User: The target is P53 and DNA damage-regulated protein 1 from Neoptera: MEISQKSIEYLTAVEKQAEEILTDKNEIIGLDQRRNDTRMGLRHLQKEKPKGKVWMASGPVLIKLSADKAETILKKDQVNTDAEINKIRSDLKVKVNRLRDLEYQSPVPGLTLQPMSGAEMSAINQVLGGHS

The starting nanobody, numbered sequentially along its chain, is: EVQLVESGGGLVQPGGSLRLSCAASGFTISSHSMSWVRQAPGKGLEWIGRISSGGSTNYNPSLKSLVTISRDNSKNTLYLQMNSLRAEDTATYYCARMVFFGNYIFLFDEIWGQGTTVTVSS

The predicted pose of the binder on its target:
């Protein structure tokens, strides 16, 4: 009974941590796509240098702006997106370490989760980015 | 002198269909990405869809089944076909030349047409 309760608590903690890791991975993928889109839009404004105003859509709203103001907004979005990605990557490293710690702390003899493979670690490192 | 002139709006009953036109002058529409955008009374602007210089189309997912964008390069004219119209489709419809089209960021030229008004009412 006590061992069964500890085993249930252990597996529940593992599942929760794995779910958070997957959620963070998916969020990083979305933010990376936004970051690339922002970079391409910014590069276009810098090359074309439109003299008049432009309309910028973000979500359901269009805003009429000078090209300089649009460039400023995209630069700020780029900085904010980079910061968000870096924060999630930092949190993700902590969560991955916690999951690895849980895998080696099984309360039942012989109940040990397999460590992440080299391929799994390579995939996680790809999501975490080459900056770290 | 770039100009865009929308036409074809009017009163239509729910469930009806309508085709809007946008005549362009001062530039060649096939050399640019072009979009349709609408504004319902008291609401902000809503992107409907675009056609690229190569002819590829992309649509707002919420409108994808109801609209088709096409063009006639010999007439330098952009079209919006709308089907199964509902009261919420009542709006002023504009065509616009795009400066940039991405997944999250759209940039449009300053020059737009005056719009054409579609009213869906029984």
């Amino acid at each position: 009974m006590e061992i069964s309760q500890k085993s249930i608590e252990y597996l529940t903690a593992v599942e929760k941590q794995a779910e958070e890791i997957l959620t963070d991975k998916n969020e990083i993928i979305g933010l990376d796509q936004r970051r690339n889109d922002t970079r391409m839009g910014l590069r276009h404004l810098q090359k074309e240098k439109p003299k008049g105003k432009v309309w910028m859509a973000s979500g359901p709203v269009l805003i009429k702006l000078s090209a300089d103001k649009a460039e400023t907004i995209l630069k700020k979005d780029q900085v904010n997106t980079d910061a968000e990605i870096n924060k999630i990557r930092s949190d993700l490293k902590v969560k991955v370490n916690r999951l690895r710690d849980l895998e080696y702390q099984s309360p039942v003899p012989g109940l040990t989760l397999q460590p992440m493979s080299g391929a799994e670690m390579s995939a996680i490192n790809q999501v975490l980015g080459g900056h770290s | 002198e770039v100009q865009l002139v929308e036409s074809g709006g009017g009163l239509v009953q729910p469930g009806g269909s309508l085709r809007l036109s946008c005549a362009a002058s001062g530039f060649t529409i096939s050399s640019h990405s072009m979009s349709w955008v609408r504004q319902a009374p008291g609401k902000g602007l809503e992107w409907i869809g675009r056609i690229s210089s190569g002819g590829s189309t992309n649509y707002n997912p919420s409108l994808k089944s109801l609209v088709t964008i096409s063009r006639d390069n010999s007439k330098n004219t952009l079209y919006l076909q709308m089907n199964s119209l509902r009261a919420e489709d009542t709006a002023t419809y504009y065509c616009a030349r795009m400066v940039f089209f991405g997944n999250y960021i759209f940039l449009f030229d300053e020059i737009w047409g005056q719009g054409t008004t579609v009213t869906v009412s029984s």

Model: All structures and binding effects discussed here are computed, not measured.

User: What comes of changing the binder's CDR3 loop with F to M at position 100 and N to R at position 103?

Model: The variant is about level by the score with the starting design, which remains the reference. Neither settles into a reliable pose, so there are no contacts to compare.

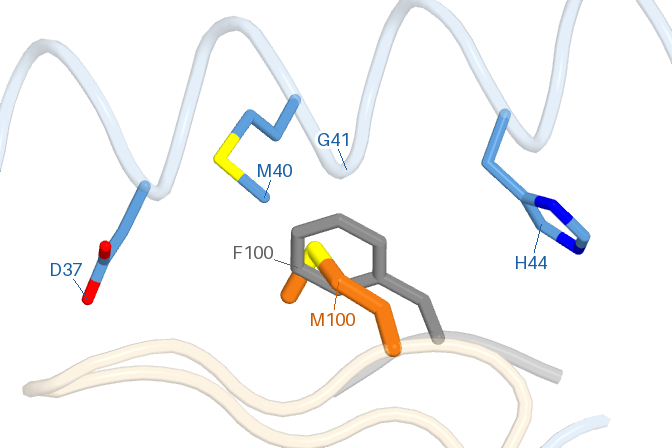
F to M at position 100 near target D37, M40, G41 and H44, with the old side chain gray, the new one orange and target residues blue. These views use one predicted model apiece and draw its polar contacts as dashes; the text follows the consensus of the predictions, so the two can differ.

User: And F to L at position 108 with E to D at position 110?

Model: The score hardly moves, and the reference stays. Removing the ring and shortening the acid leave the binder's placement uncertain.

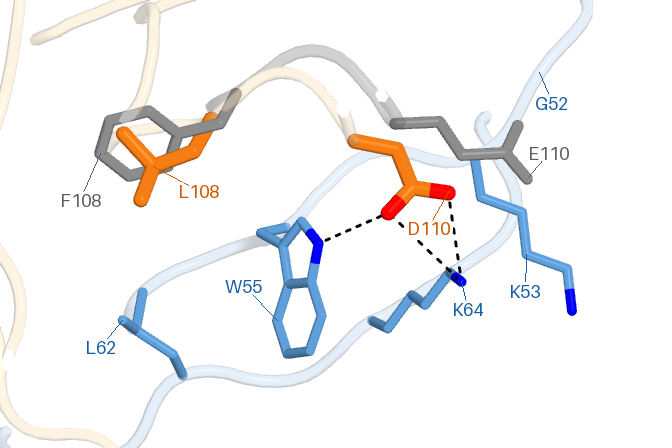
F to L at position 108 and E to D at position 110, near target K53, W55, L62 and K64.

User: What about F to G at position 108 alone?

Model: It roughly ties and is not kept. With neither design placed reliably, this says little about the side chain's value.

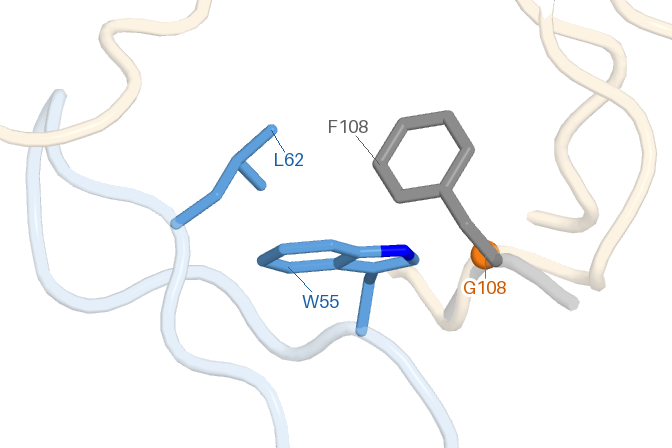
F to G at position 108, beside target W55 and L62.

User: How do F to M at position 106 and L to G at position 107 fare?

Model: About even by the score, so the reference holds. A pose does emerge: binder M106 lies against target V54, M56 and L74, and G107 forms a backbone hydrogen bond with target W55. These contacts don't explain why the score stays flat.

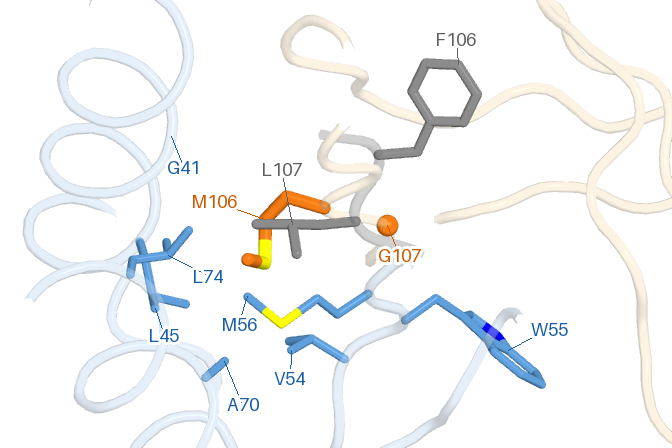
F to M at position 106 and L to G at position 107, near target V54, W55, M56 and L74.

User: And G to A at position 102 with Y to F at position 104?

Model: This step is comparable by the score and is dropped. Adding a methyl group and removing a hydroxyl leave the pose unresolved.

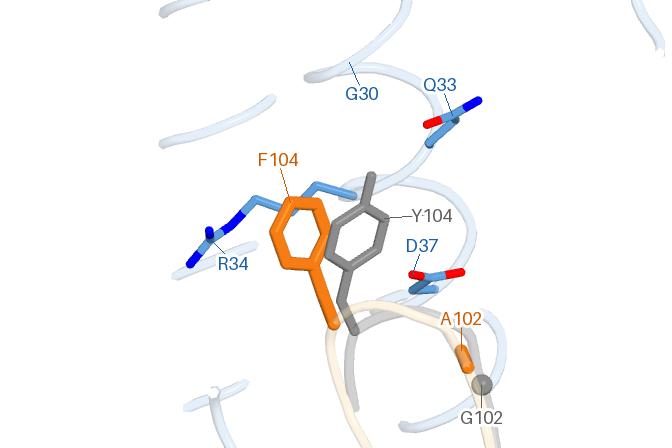
G to A at position 102 and Y to F at position 104, near target Q33, R34 and D37.

User: What does L to I at position 107 do?

Model: It is superior by the score and becomes the reference. The binder now has a defined pose, with I107 against target L45 on a helix and V54 on a strand. Isoleucine branches close to the backbone and favors extended chains, which may help its neighbors F106 and F108 pair with the target strand at A57 and W55.

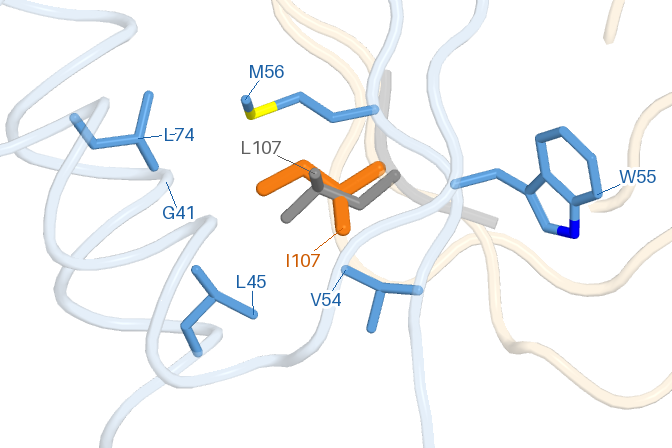
L to I at position 107, near target L45, V54, W55 and M56.

User: What about Y to G at position 104 with F to M at position 108?

Model: The pair is inferior by the score and is discarded. In the reference, Y104 rests against target Q33, R34 and D37, and F108 against target W55 and L62. Without both rings the pose becomes uncertain, plausibly through lost packing, though neither mutation can be blamed alone.

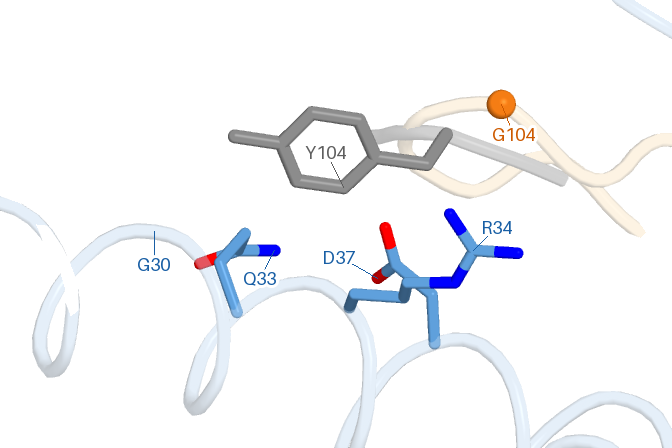
Y to G at position 104, beside target Q33, R34 and D37.

User: And Y to H at position 104 with I to L at position 107?

Model: By the score this is inferior, so Y104 and I107 stay. No dependable pose remains. Histidine offers the target helix a smaller ring, but the return to leucine could be enough, since the starting design also lacks a clear pose.

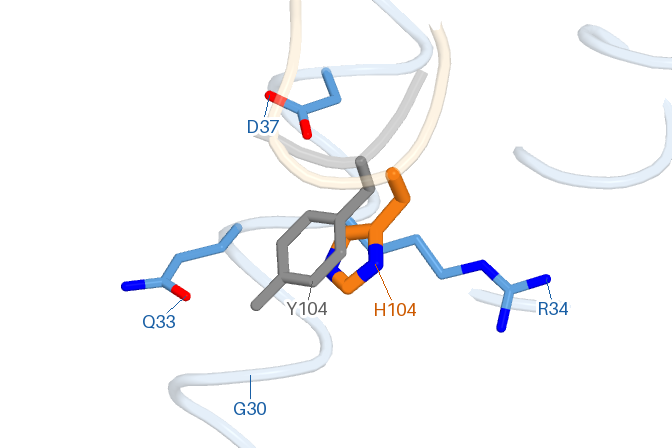
Y to H at position 104, beside target Q33, R34 and D37.

User: How about F to Y at position 100 with F to M at position 106?

Model: This step is superior by the score, and both mutations enter the reference. Y100 keeps the ring's contacts with target D37, M40, G41 and H44 and adds a hydrogen bond to D37. M106 holds target A57 as phenylalanine does, and the binder's framework W112 gains contact with target L62. The added hydrogen bond is a plausible cause, but it is not isolated.

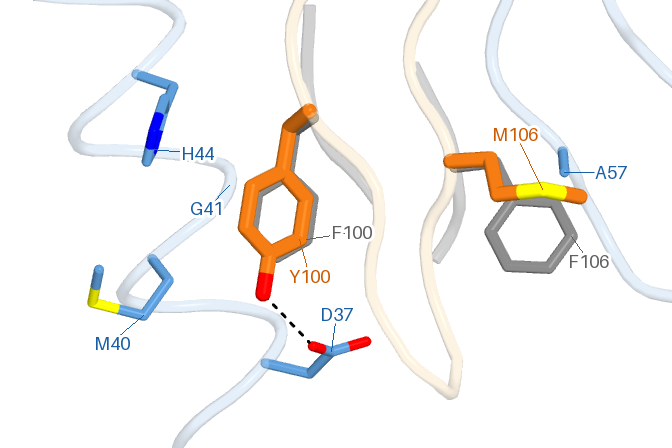
F to Y at position 100 and F to M at position 106, near target D37, M40, H44 and A57.

User: What happens with Y to R at position 104 and M to L at position 106?

Model: The score is essentially unchanged, and neither is adopted. R104 gains a salt bridge to target D77 and a hydrogen bond to T38, but gives up packing against Q33 and D37 and brings its positive charge near target R34. These effects may cancel. L106 preserves the contacts with target A57.

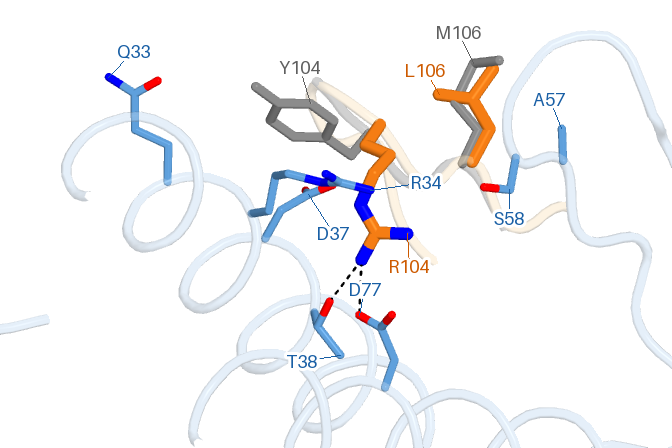
Y to R at position 104 and M to L at position 106, near target R34, T38, A57 and D77.

User: And F to Y at position 108 with E to K at position 110?

Model: The result is far inferior by the score, and the reference stands. Its E110 lies against target K53 and hydrogen-bonds to that residue's backbone, whereas the variant cannot be placed reliably. A lysine there may be repelled by target K53 and K64, and the added hydroxyl may suit the nonpolar W55 and L62 patch poorly.

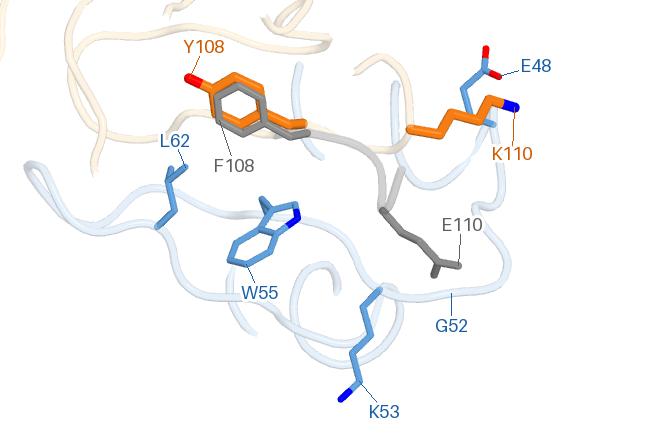
F to Y at position 108 and E to K at position 110, near target K53, W55 and L62.

User: What of Y to Q at position 100 with F to W at position 108?

Model: That is inferior by the score and is set aside. Q100 loses tyrosine's hold on the target helix, and binder E110 loses its hydrogen bond to target K53. W108 keeps phenylalanine's contacts and also reaches target A57, while binder V37, W47 and F101 pick up target L62, P60 and D37, respectively. The gains apparently fail to offset the losses.

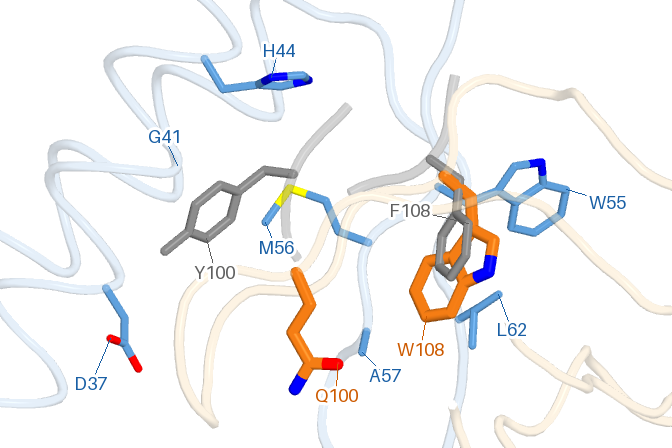
Y to Q at position 100 and F to W at position 108, near target D37, H44, W55, A57 and L62.

User: And Y to R at position 100 by itself?

Model: It is far inferior by the score, so Y100 stays. The pose is no longer trustworthy. Although arginine could in principle pair with target D37, the surface across M40, G41 and H44 seems to prefer a ring to a long, charged chain.

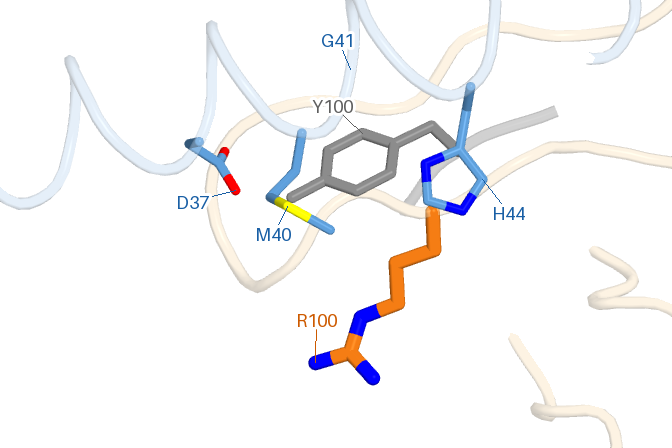
Y to R at position 100, overlaid on the earlier design's pose beside target D37, M40, G41 and H44.

User: How does M to Y at position 106 compare?

Model: Tyrosine is inferior by the score, and methionine is retained. Both touch target A57 and hydrogen-bond to its backbone, so the contacts leave the difference unexplained.

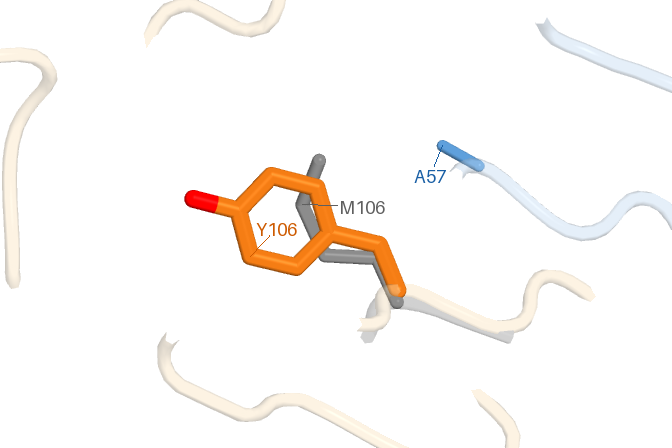
M to Y at position 106, beside target A57.

User: What about Y to H at position 100 with N to Q at position 103?

Model: Together they are superior by the score and form the new reference. H100 no longer packs against target D37, but keeps a hydrogen bond to it and still covers M40, G41 and H44. It adds hydrogen bonds to the D37 backbone and to H44. Q103 keeps asparagine's backbone bond to D37. A compact ring that can donate and accept hydrogen bonds may suit this site, though Q103 could also contribute.

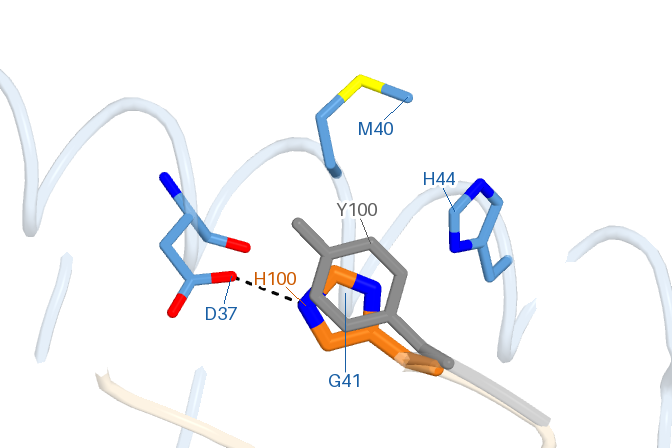
Y to H at position 100, beside target D37, M40, G41 and H44.

User: And V to P at position 99 with Y to G at position 104?

Model: This pair is far inferior by the score and is rejected. In the reference, V99 touches target H44, L45 and E48, and Y104 covers Q33, R34 and D37. The variant has no clear placement. Proline may distort the loop while glycine strips away packing, but their effects cannot be separated.

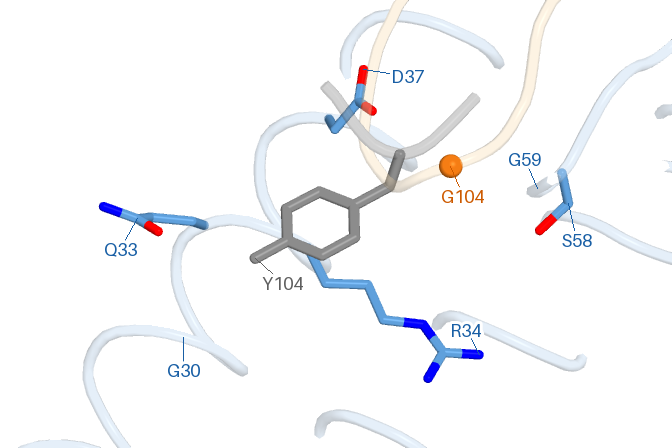
Y to G at position 104, overlaid on the earlier design's pose near target Q33, R34 and D37.

User: Which design ranks highest overall?

Model: The one carrying H100, Q103, M106 and I107. It is far superior to the start by the score, and its interface is predicted with moderate confidence. Its sequence is: EVQLVESGGGLVQPGGSLRLSCAASGFTISSHSMSWVRQAPGKGLEWIGRISSGGSTNYNPSLKSLVTISRDNSKNTLYLQMNSLRAEDTATYYCARMVHFGQYIMIFDEIWGQGTTVTVSS

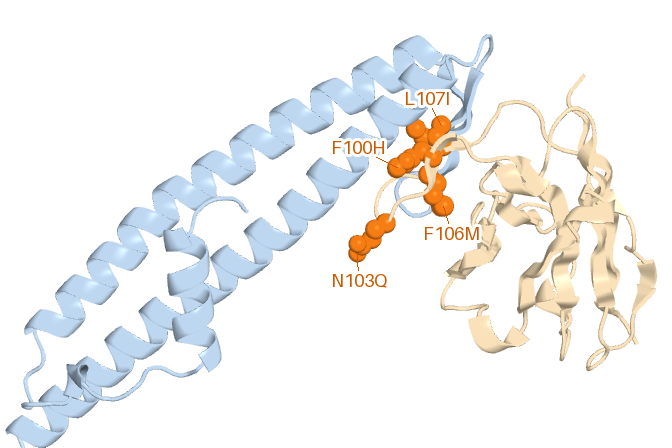
The whole final complex, with the target pale blue, the binder pale orange and side chains that differ from the start as orange spheres.

User: What does this target want from a binder?

Model: The predictions favor a CDR3 that pairs with the target's strand while covering the neighboring helix. Binder positions 106 and 108 make the backbone bonds to target A57 and W55. Between them, isoleucine is favored over leucine at 107, against target V54. Methionine, or probably leucine, suits 106 better than tyrosine. The binder's F108 and W112 supply aromatic packing against target W55 and L62, and its acidic E110 meets target K53 and forms a salt bridge with K64.

Along the helix, the predictions favor a ring that can hydrogen-bond at 100, with V99 and Y104 providing packing, although arginine appears tolerated at 104. Target D37 is central, bonding with H100 and the binder's backbone at 103 to 105.

They argue most directly against arginine at 100 and tyrosine at 106. Proline at 99, glutamine at 100, glycine at 104, replacements for F108 and lysine at 110 also look unfavorable, but that evidence comes only from paired mutations.